# Editing a minibinder against a Pseudonocardiaceae regulatory protein

The target is a regulatory protein from Pseudonocardiaceae.

Target sequence: MATIKVDITGTRYTVGAAPRPKNDMDGRQRTDRQTGTPLFTTQLVKVDAEGAEILTITTPGAPQVEQGAEVRPVGLVAIPWQQGQRAGVAFKADRIEPAHAQASKAS

Starting binder sequence: SNFFNGVSESLQERLFDLALEWVEAGERDLDAFAREVERRLRANGVEPKPENVDVFVDVNIDFFMEKRGLSFFSQ

Backbone model:
């Protein structure tokens, strides 16, 4: 039920596996049902003072980032789930940007 | 399971069974499955949060596919 905003301050993210279409089992790309926007997943390596962790992040649209790039997940949320004895966390973001992109100065 | 607020235990069981039926029928269009889950929630007076439906679909379809297909390939 809960959607938890993730504070990314002080955390570095780098791209592990490059962005790829989020597909169903037939290879058809999943879409955002509200907007029709195609969905993508990107693997990020999160590094902070506590160590490193791998996250798989779903975004609407393809992040313009490459494997190994330092990035910033904008609007990152965690969605914890539980089903019987199984539990986990889904992650999504509004977008994933290069950490040093000049586009971030568009105010 | 606790994907949706205000959903009876019986409705949760029916949604879980629907996921199994979808996989067994060979229906692989996950956006169509998500829309059907939303339709059933609304028919029972529950307004779905899209992100919770998406997580429900991902978790349950992956689970049943792993049981039926991916474990067959993971040797």
């Amino acid at each position: 039920m809960a959607t938890i905003k993730v504070d990314i301050t002080g955390t570095r993210y780098t791209v592990g596996a490059a962005p790829r279409p989020k597909n169903d089992m037939d290879g058809r790309q999943r879409t955002d049902r509200q907007t029709g926007t195609p969905l993508f997943t990107t693997q990020l390596v999160k590094v902070d003072a506590e160590g490193a962790e791998i996250l798989t992040i779903t975004t609407p649209g393809a992040p313009q980032v490459e494997q190994g790039a330092e990035v910033r997940p904008v609007g990152l949320v965690a969605i914890p789930w539980q089903q019987g004895q199984r539990a986990g966390v889904a992650f999504k973001a509004d977008r994933i940007e290069p950490a040093h992109a000049q586009a971030s100065k568009a105010s | 399971s606790n994907f949706f607020n205000g959903v009876s235990e019986s409705l949760q069981e029916r949604l879980f069974d629907l996921a199994l039926e979808w996989v067994e029928a060979g229906e692989r269009d996950l956006d169509a499955f998500a829309r059907e889950v939303e339709r059933r929630l609304r028919a029972n007076g529950v307004e779905p949060k899209p992100e919770n439906v998406d997580v429900f679909v991902d978790v349950n379809i992956d689970f049943f596919m792993e049981k039926r297909g991916l474990s067959f390939f993971s040797q």

All structures and binding effects here come from computation, not measurement.

1. Q: Are binder edits D29W, D31Q and E51Y bad news for binding? A: Yes, predicted binding suffers, so the starting design remains the baseline. D29W removes a charge near the like-charged target D24, but the other edits replace D31, which salt-bridges target R30 and hydrogen-bonds to T31, and E51, which rests against target I79. The candidate cannot be placed reliably, so its contacts are unknown.

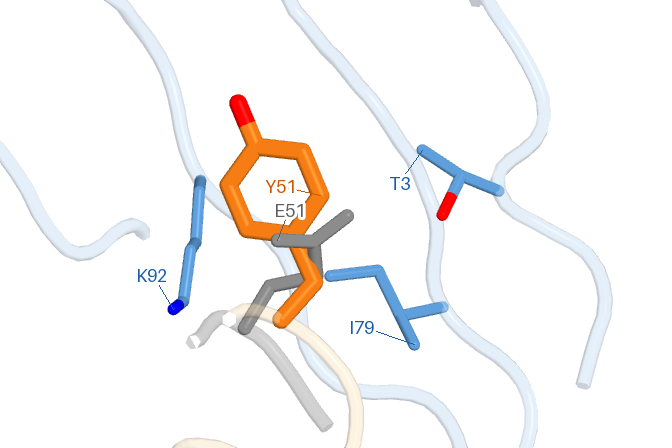
E51Y near target T3, I79 and K92, with the old side chain gray, the new one orange and target residues blue. In every panel, a dashed line is a polar contact in that particular model; the text counts only contacts that most of the models share.

2. Q: In the model, do V53A and V59L tighten or loosen the complex? A: They loosen it greatly, and the baseline stays. In binder helix 3, V53 only grazes target R33, while V59 lies against target W81. Leucine may fit that tryptophan poorly, but no dependable pose shows this.

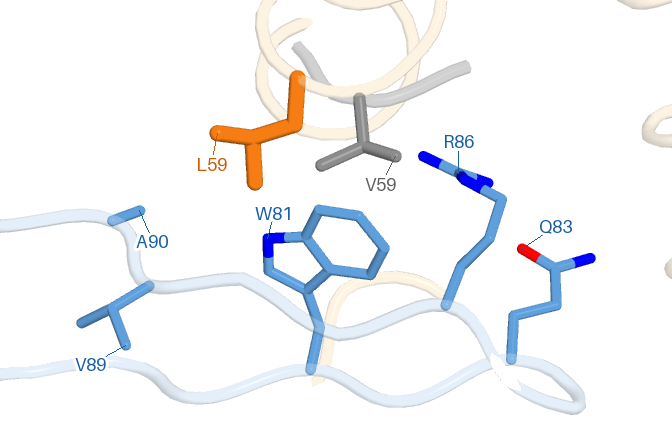
V59L near target W81, Q83 and R86.

3. Q: With D54Q and V55Y, does the binder become less sticky? A: Yes, it is predicted to be less sticky, and both edits are dropped. In helix 3, D54 salt-bridges target R33, and V55 nestles against target I79, W81 and A90. The new arrangement is uncertain; lost charge or added bulk could be responsible.

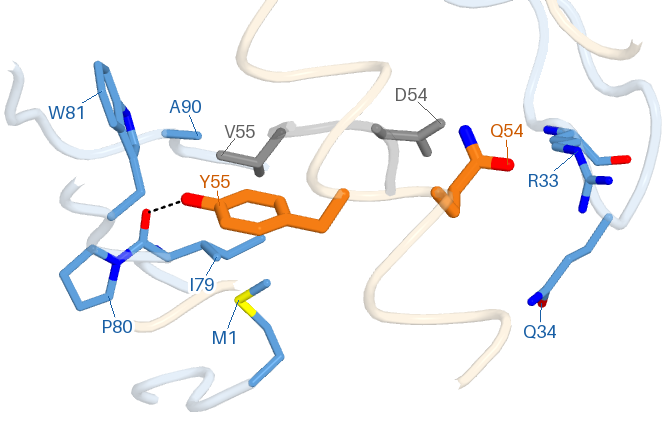
V55Y and D54Q near target R33, I79, W81 and A90.

4. Q: Do F3V, L30Q and V57N spell trouble? A: Yes, computed binding falls, and the baseline holds. Binder F3, in the strand, meets target W81 and Q83; binder L30 meets target D24, M25 and R30; binder V57 skims target R30. Losing nonpolar surface may hurt, though no clear pose emerges.

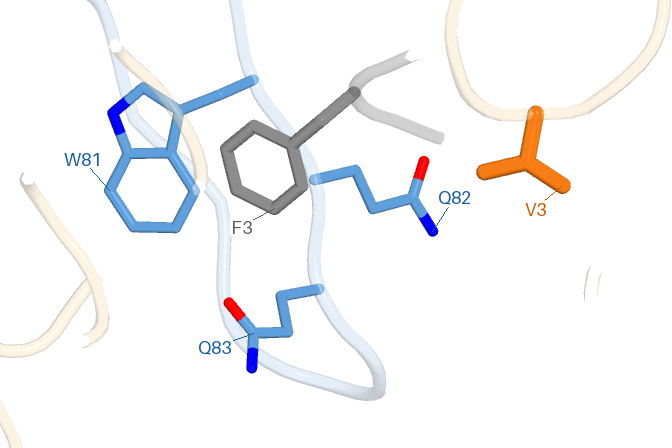
F3V, laid onto the earlier pose, with target W81, Q82 and Q83.

5. Q: Do V57S and F73Q tighten or loosen the modelled complex? A: They tighten it, making this candidate the baseline. Serine in helix 3 skims target R30 as valine does, and loop position 73 has no lasting contact either way, so local contacts do not explain the gain. The binder shifts: its N2 and F3 leave target W81, Q82 and Q83, its F4 reaches target M1 and A2, and its D17 hydrogen-bonds to target Q83.

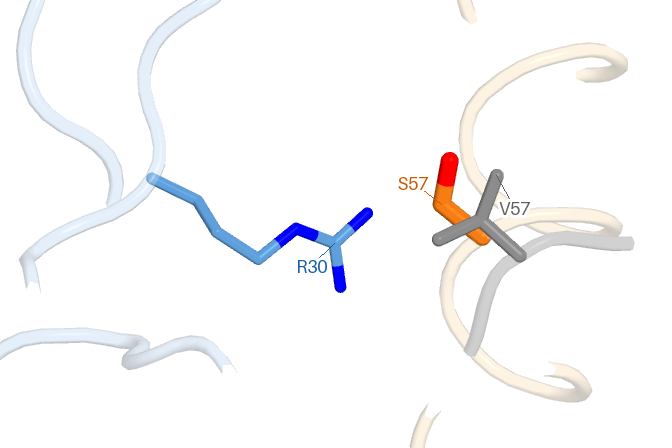
V57S beside target R30.

6. Q: Do N5P and N52I make the binder less sticky? A: Yes, in the prediction, so the baseline stays. Loop residue N5 hydrogen-bonds to the backbone of target M1, and binder N52 in helix 3 touches the same methionine. Proline cannot donate a hydrogen bond, a plausible cost, although the candidate's placement is unresolved.

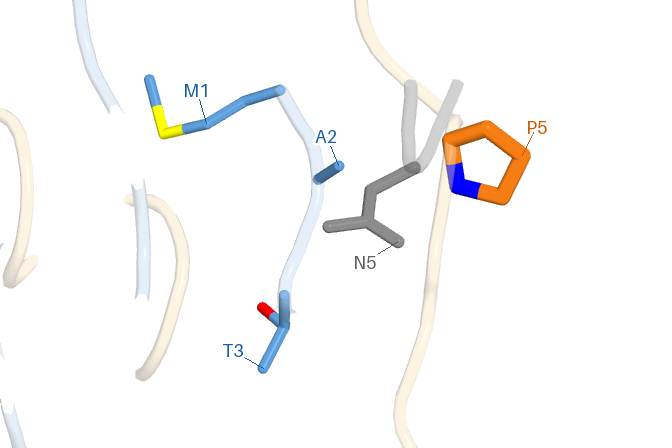
N5P near target M1, A2 and T3.

7. Q: Are E27R, N52I and F72Y bad news? A: No, predicted binding rises sharply, and all three join the baseline. Loop positions 27 and 72 lack steady contacts before and after. I52 keeps the contact with target M1, and its hydrocarbon side chain probably suits methionine better, which points to N5P as the problem in candidate 6. Binder F4 lets go of target M1 and A2, while binder V7 gains a backbone hydrogen bond with M1, and binder D31 salt-bridges target R33. No single edit can claim the gain.

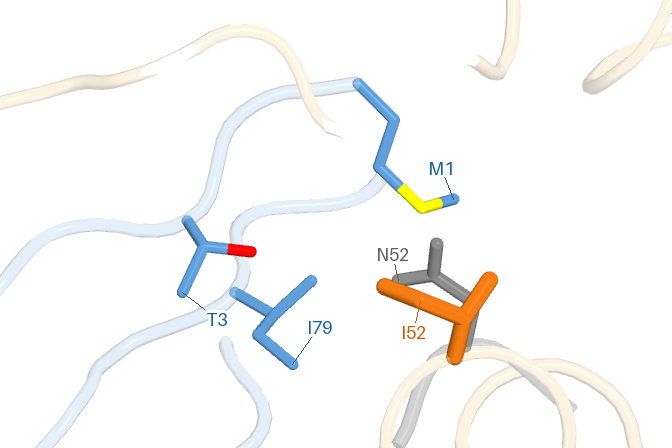
N52I near target M1, T3 and I79.

8. Q: Is the modelled complex tighter or looser with F16L, V53L and F63R? A: Much looser, and none is kept. Binder F16 in helix 1 covers target W81, Q82 and Q83, while binder V53 merely brushes target R33. Binder F63 lies against target Q83 and R86, where arginine might be repelled. Losing the aromatic rings could also matter, but no trustworthy pose is available.

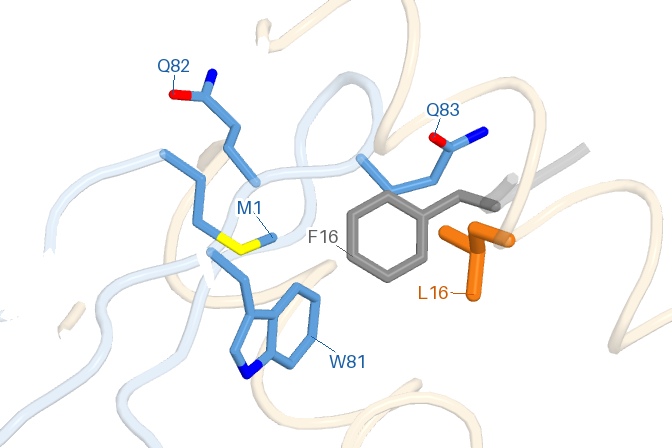
F16L, laid onto the earlier pose, with target M1, W81, Q82 and Q83.

9. Q: With Q12D and S57V, is the binder less sticky? A: Yes, it is computed to be, and the baseline stands. Q12 in helix 1 touches target M1, whereas aspartate makes no steady contact. Position 57 still grazes target R30, yet the binder shifts, returning its F3 to target W81 and Q83 and breaking its V7 backbone bond to M1.

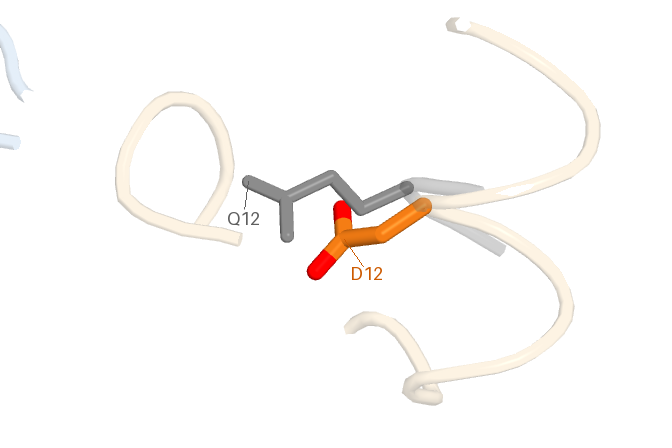
Q12D, with the old binder laid onto the new pose and no target residue close enough to draw.

10. Q: Are P50N, S57Q and R68V bad news for binding? A: Yes, predicted binding drops, so these helix 3 edits are discarded. N50 keeps proline's contact with target Q34 and adds hydrogen bonds to target D32 and Q34. Binder Q57 brushes target R33 as well as R30, and binder V68 loses a faint touch on target M25. These contacts do not explain the decline.

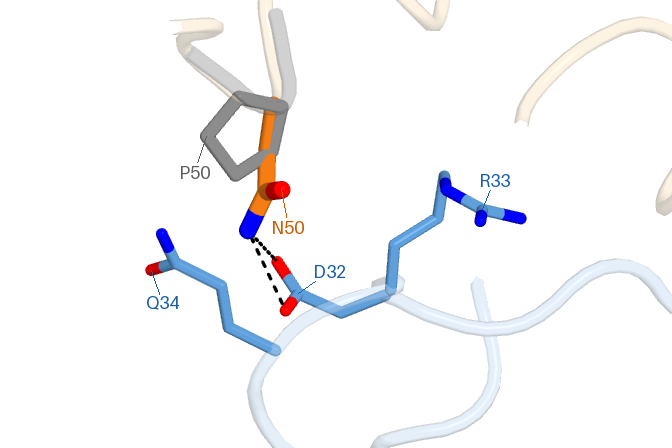
P50N near target D32, R33 and Q34.

11. Q: Do E13R, P50K and V59I tighten or loosen the computed complex? A: They loosen it greatly, leaving the baseline unchanged. Binder R13 newly reaches target Q83, binder K50 trades target Q34 for a salt bridge with D32, and binder I59 stays on target W81. Both replacements of P50 add polar bonds in losing candidates, so proline's rigidity early in helix 3 may matter more.

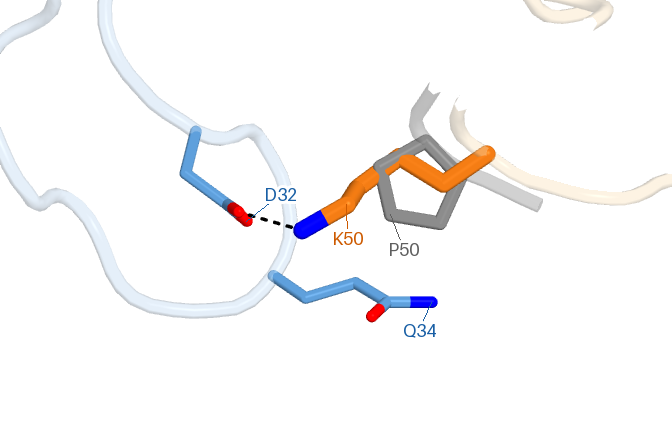
P50K near target D32 and Q34.

12. Q: Do I52N, S57V and Y72F leave the binder less sticky? A: Yes, according to the model, and none is retained. Positions 52 and 57 keep their respective partners, target M1 and R30, and binder F72 newly meets target D24 and M25. The pose shifts, with binder V7 and Q12 losing contacts to M1. Valine at 57 may favor this other seating.

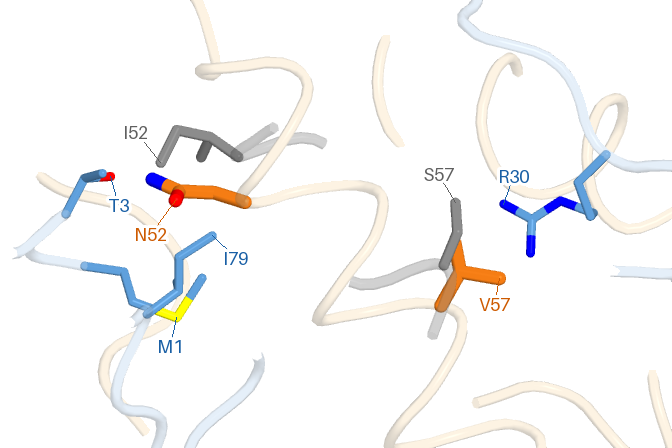
I52N and S57V with target M1, T3, R30 and I79.

13. Q: Do F3Q and E13L spell trouble? A: Yes, predicted binding suffers badly, and the baseline holds. Binder F3 lies against target T3 and pairs with its backbone; glutamine does neither, suggesting a lost strand anchor. Binder L13 gains contact with target Q83, as R13 does in another heavy loss, so replacing E13 may also cost something.

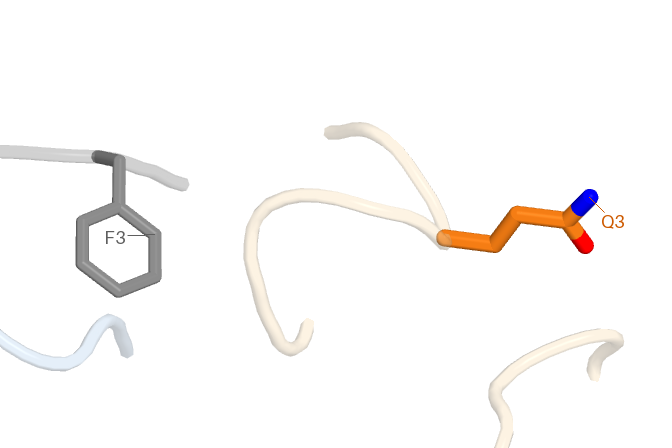
F3Q, with the old binder laid onto the new pose and no target residue close enough to draw.

14. Q: Do R28N, L30Y and E66Q tighten or loosen the modelled complex? A: They loosen it severely and are dropped. Binder R28 and E66 salt-bridge target D26 and R86, respectively, and binder L30 in helix 2 touches target D24 and M25. Neutral amides cannot keep those charge pairs, and tyrosine may crowd its site, but the new pose is uncertain.

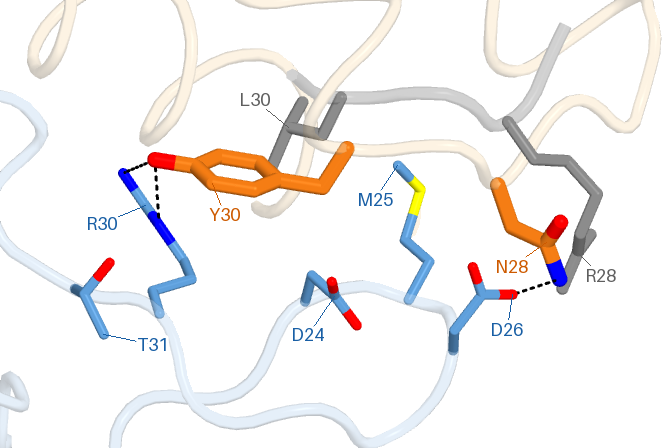
L30Y and R28N near target D24, M25, D26 and R30.

15. Q: With N2E and A34Q, does the binder become less sticky? A: No, it is predicted to be stickier and becomes the baseline. Strand position 2 now touches target A2 as well as I4, while position 34 in helix 2 stays against target R33. Binder S1 gains a backbone bond with target K5, and binder D54 a salt bridge with target K22. Longer strand pairing may help, though neither edit is tested alone.

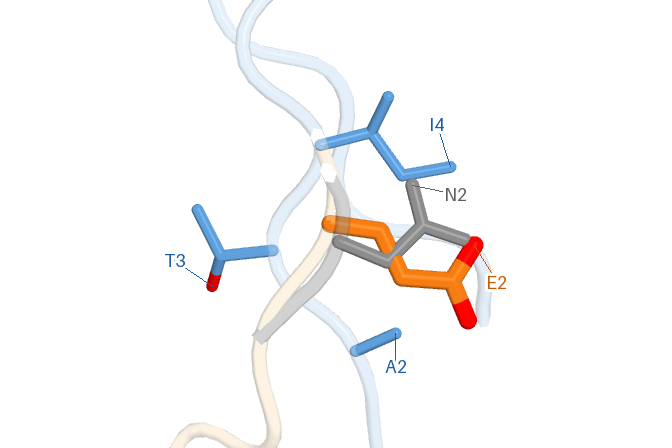
N2E near target A2, T3 and I4.

16. Q: Are L30D, D58W and F63E bad news? A: Yes, computed binding falls steeply, and the baseline stays. Binder D58 salt-bridges target K22 and R30, which tryptophan cannot do. Binder L30 and F63 lean on target R30 and R86; acids might seem to suit those arginines, but they sacrifice nonpolar packing. Without a reliable pose, these remain possible causes.

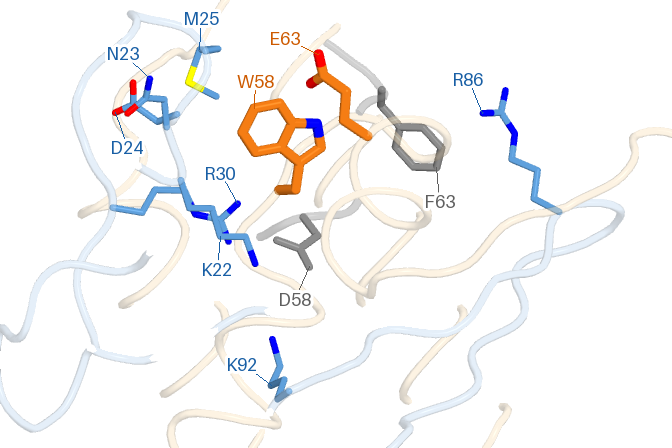
D58W and F63E, laid onto the earlier pose, with target K22, R30 and R86.

17. Q: In the model, do E2N, N5P and S57V tighten or loosen the complex? A: They loosen it greatly, and none is kept. Position 2 leaves target A2 and I4 for Q82, proline loses binder N5's hydrogen bonds to target M1 and T3, and position 57 still skims target R30. The binder shifts, and its S1 and F3 lose their backbone pairing, a likely source of the decline.

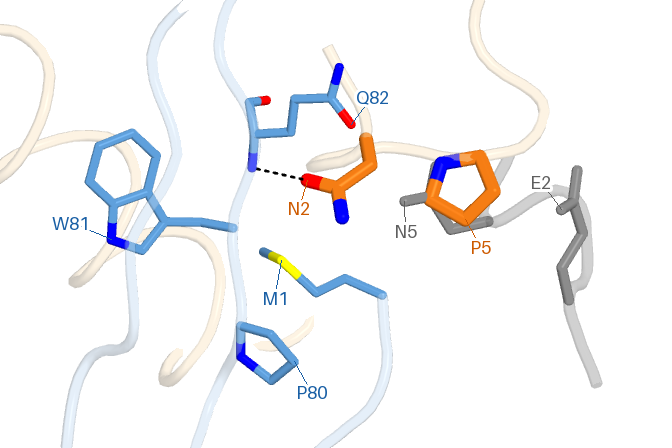
E2N and N5P, with the old binder laid onto the new pose, near target M1, W81 and Q82.

The best design overall is candidate 15, which carries N2E, E27R, A34Q, N52I, V57S, F72Y and F73Q. It is predicted to bind far better than the start, with a confidently modelled interface.

Final binder sequence: SEFFNGVSESLQERLFDLALEWVEAGRRDLDAFQREVERRLRANGVEPKPEIVDVFSDVNIDFFMEKRGLSYQSQ

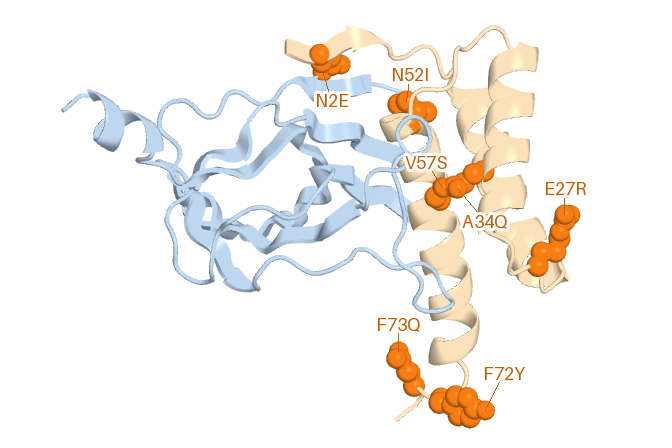
The whole final complex, with the target pale blue, the binder pale orange and side chains that differ from the start as orange spheres.

The predictions favor a binder whose S1, F3, N5 and V7 pair with the backbone of target K5, T3 and M1, with binder E2 alongside and a hydrophobic I52 against M1. They favor compact valines at 55 and 59 and an aromatic F16 around target W81, plus nonpolar L30 and F63 against target R30 and R86. Charges are complementary: binder D31 and E38 meet target R33, binder D54 and D58 meet target K22 and R30, binder E66 meets target R86, and binder R28 meets target D26.

They also favor keeping binder P50, E13 and a small serine at 57, where every return to valine accompanies a shifted pose and weaker predicted binding. They disfavor proline at 5, bulkier side chains facing target W81, and removing interface aromatics or salt bridges. Because the edits come in groups, each preference at a single position is an inference.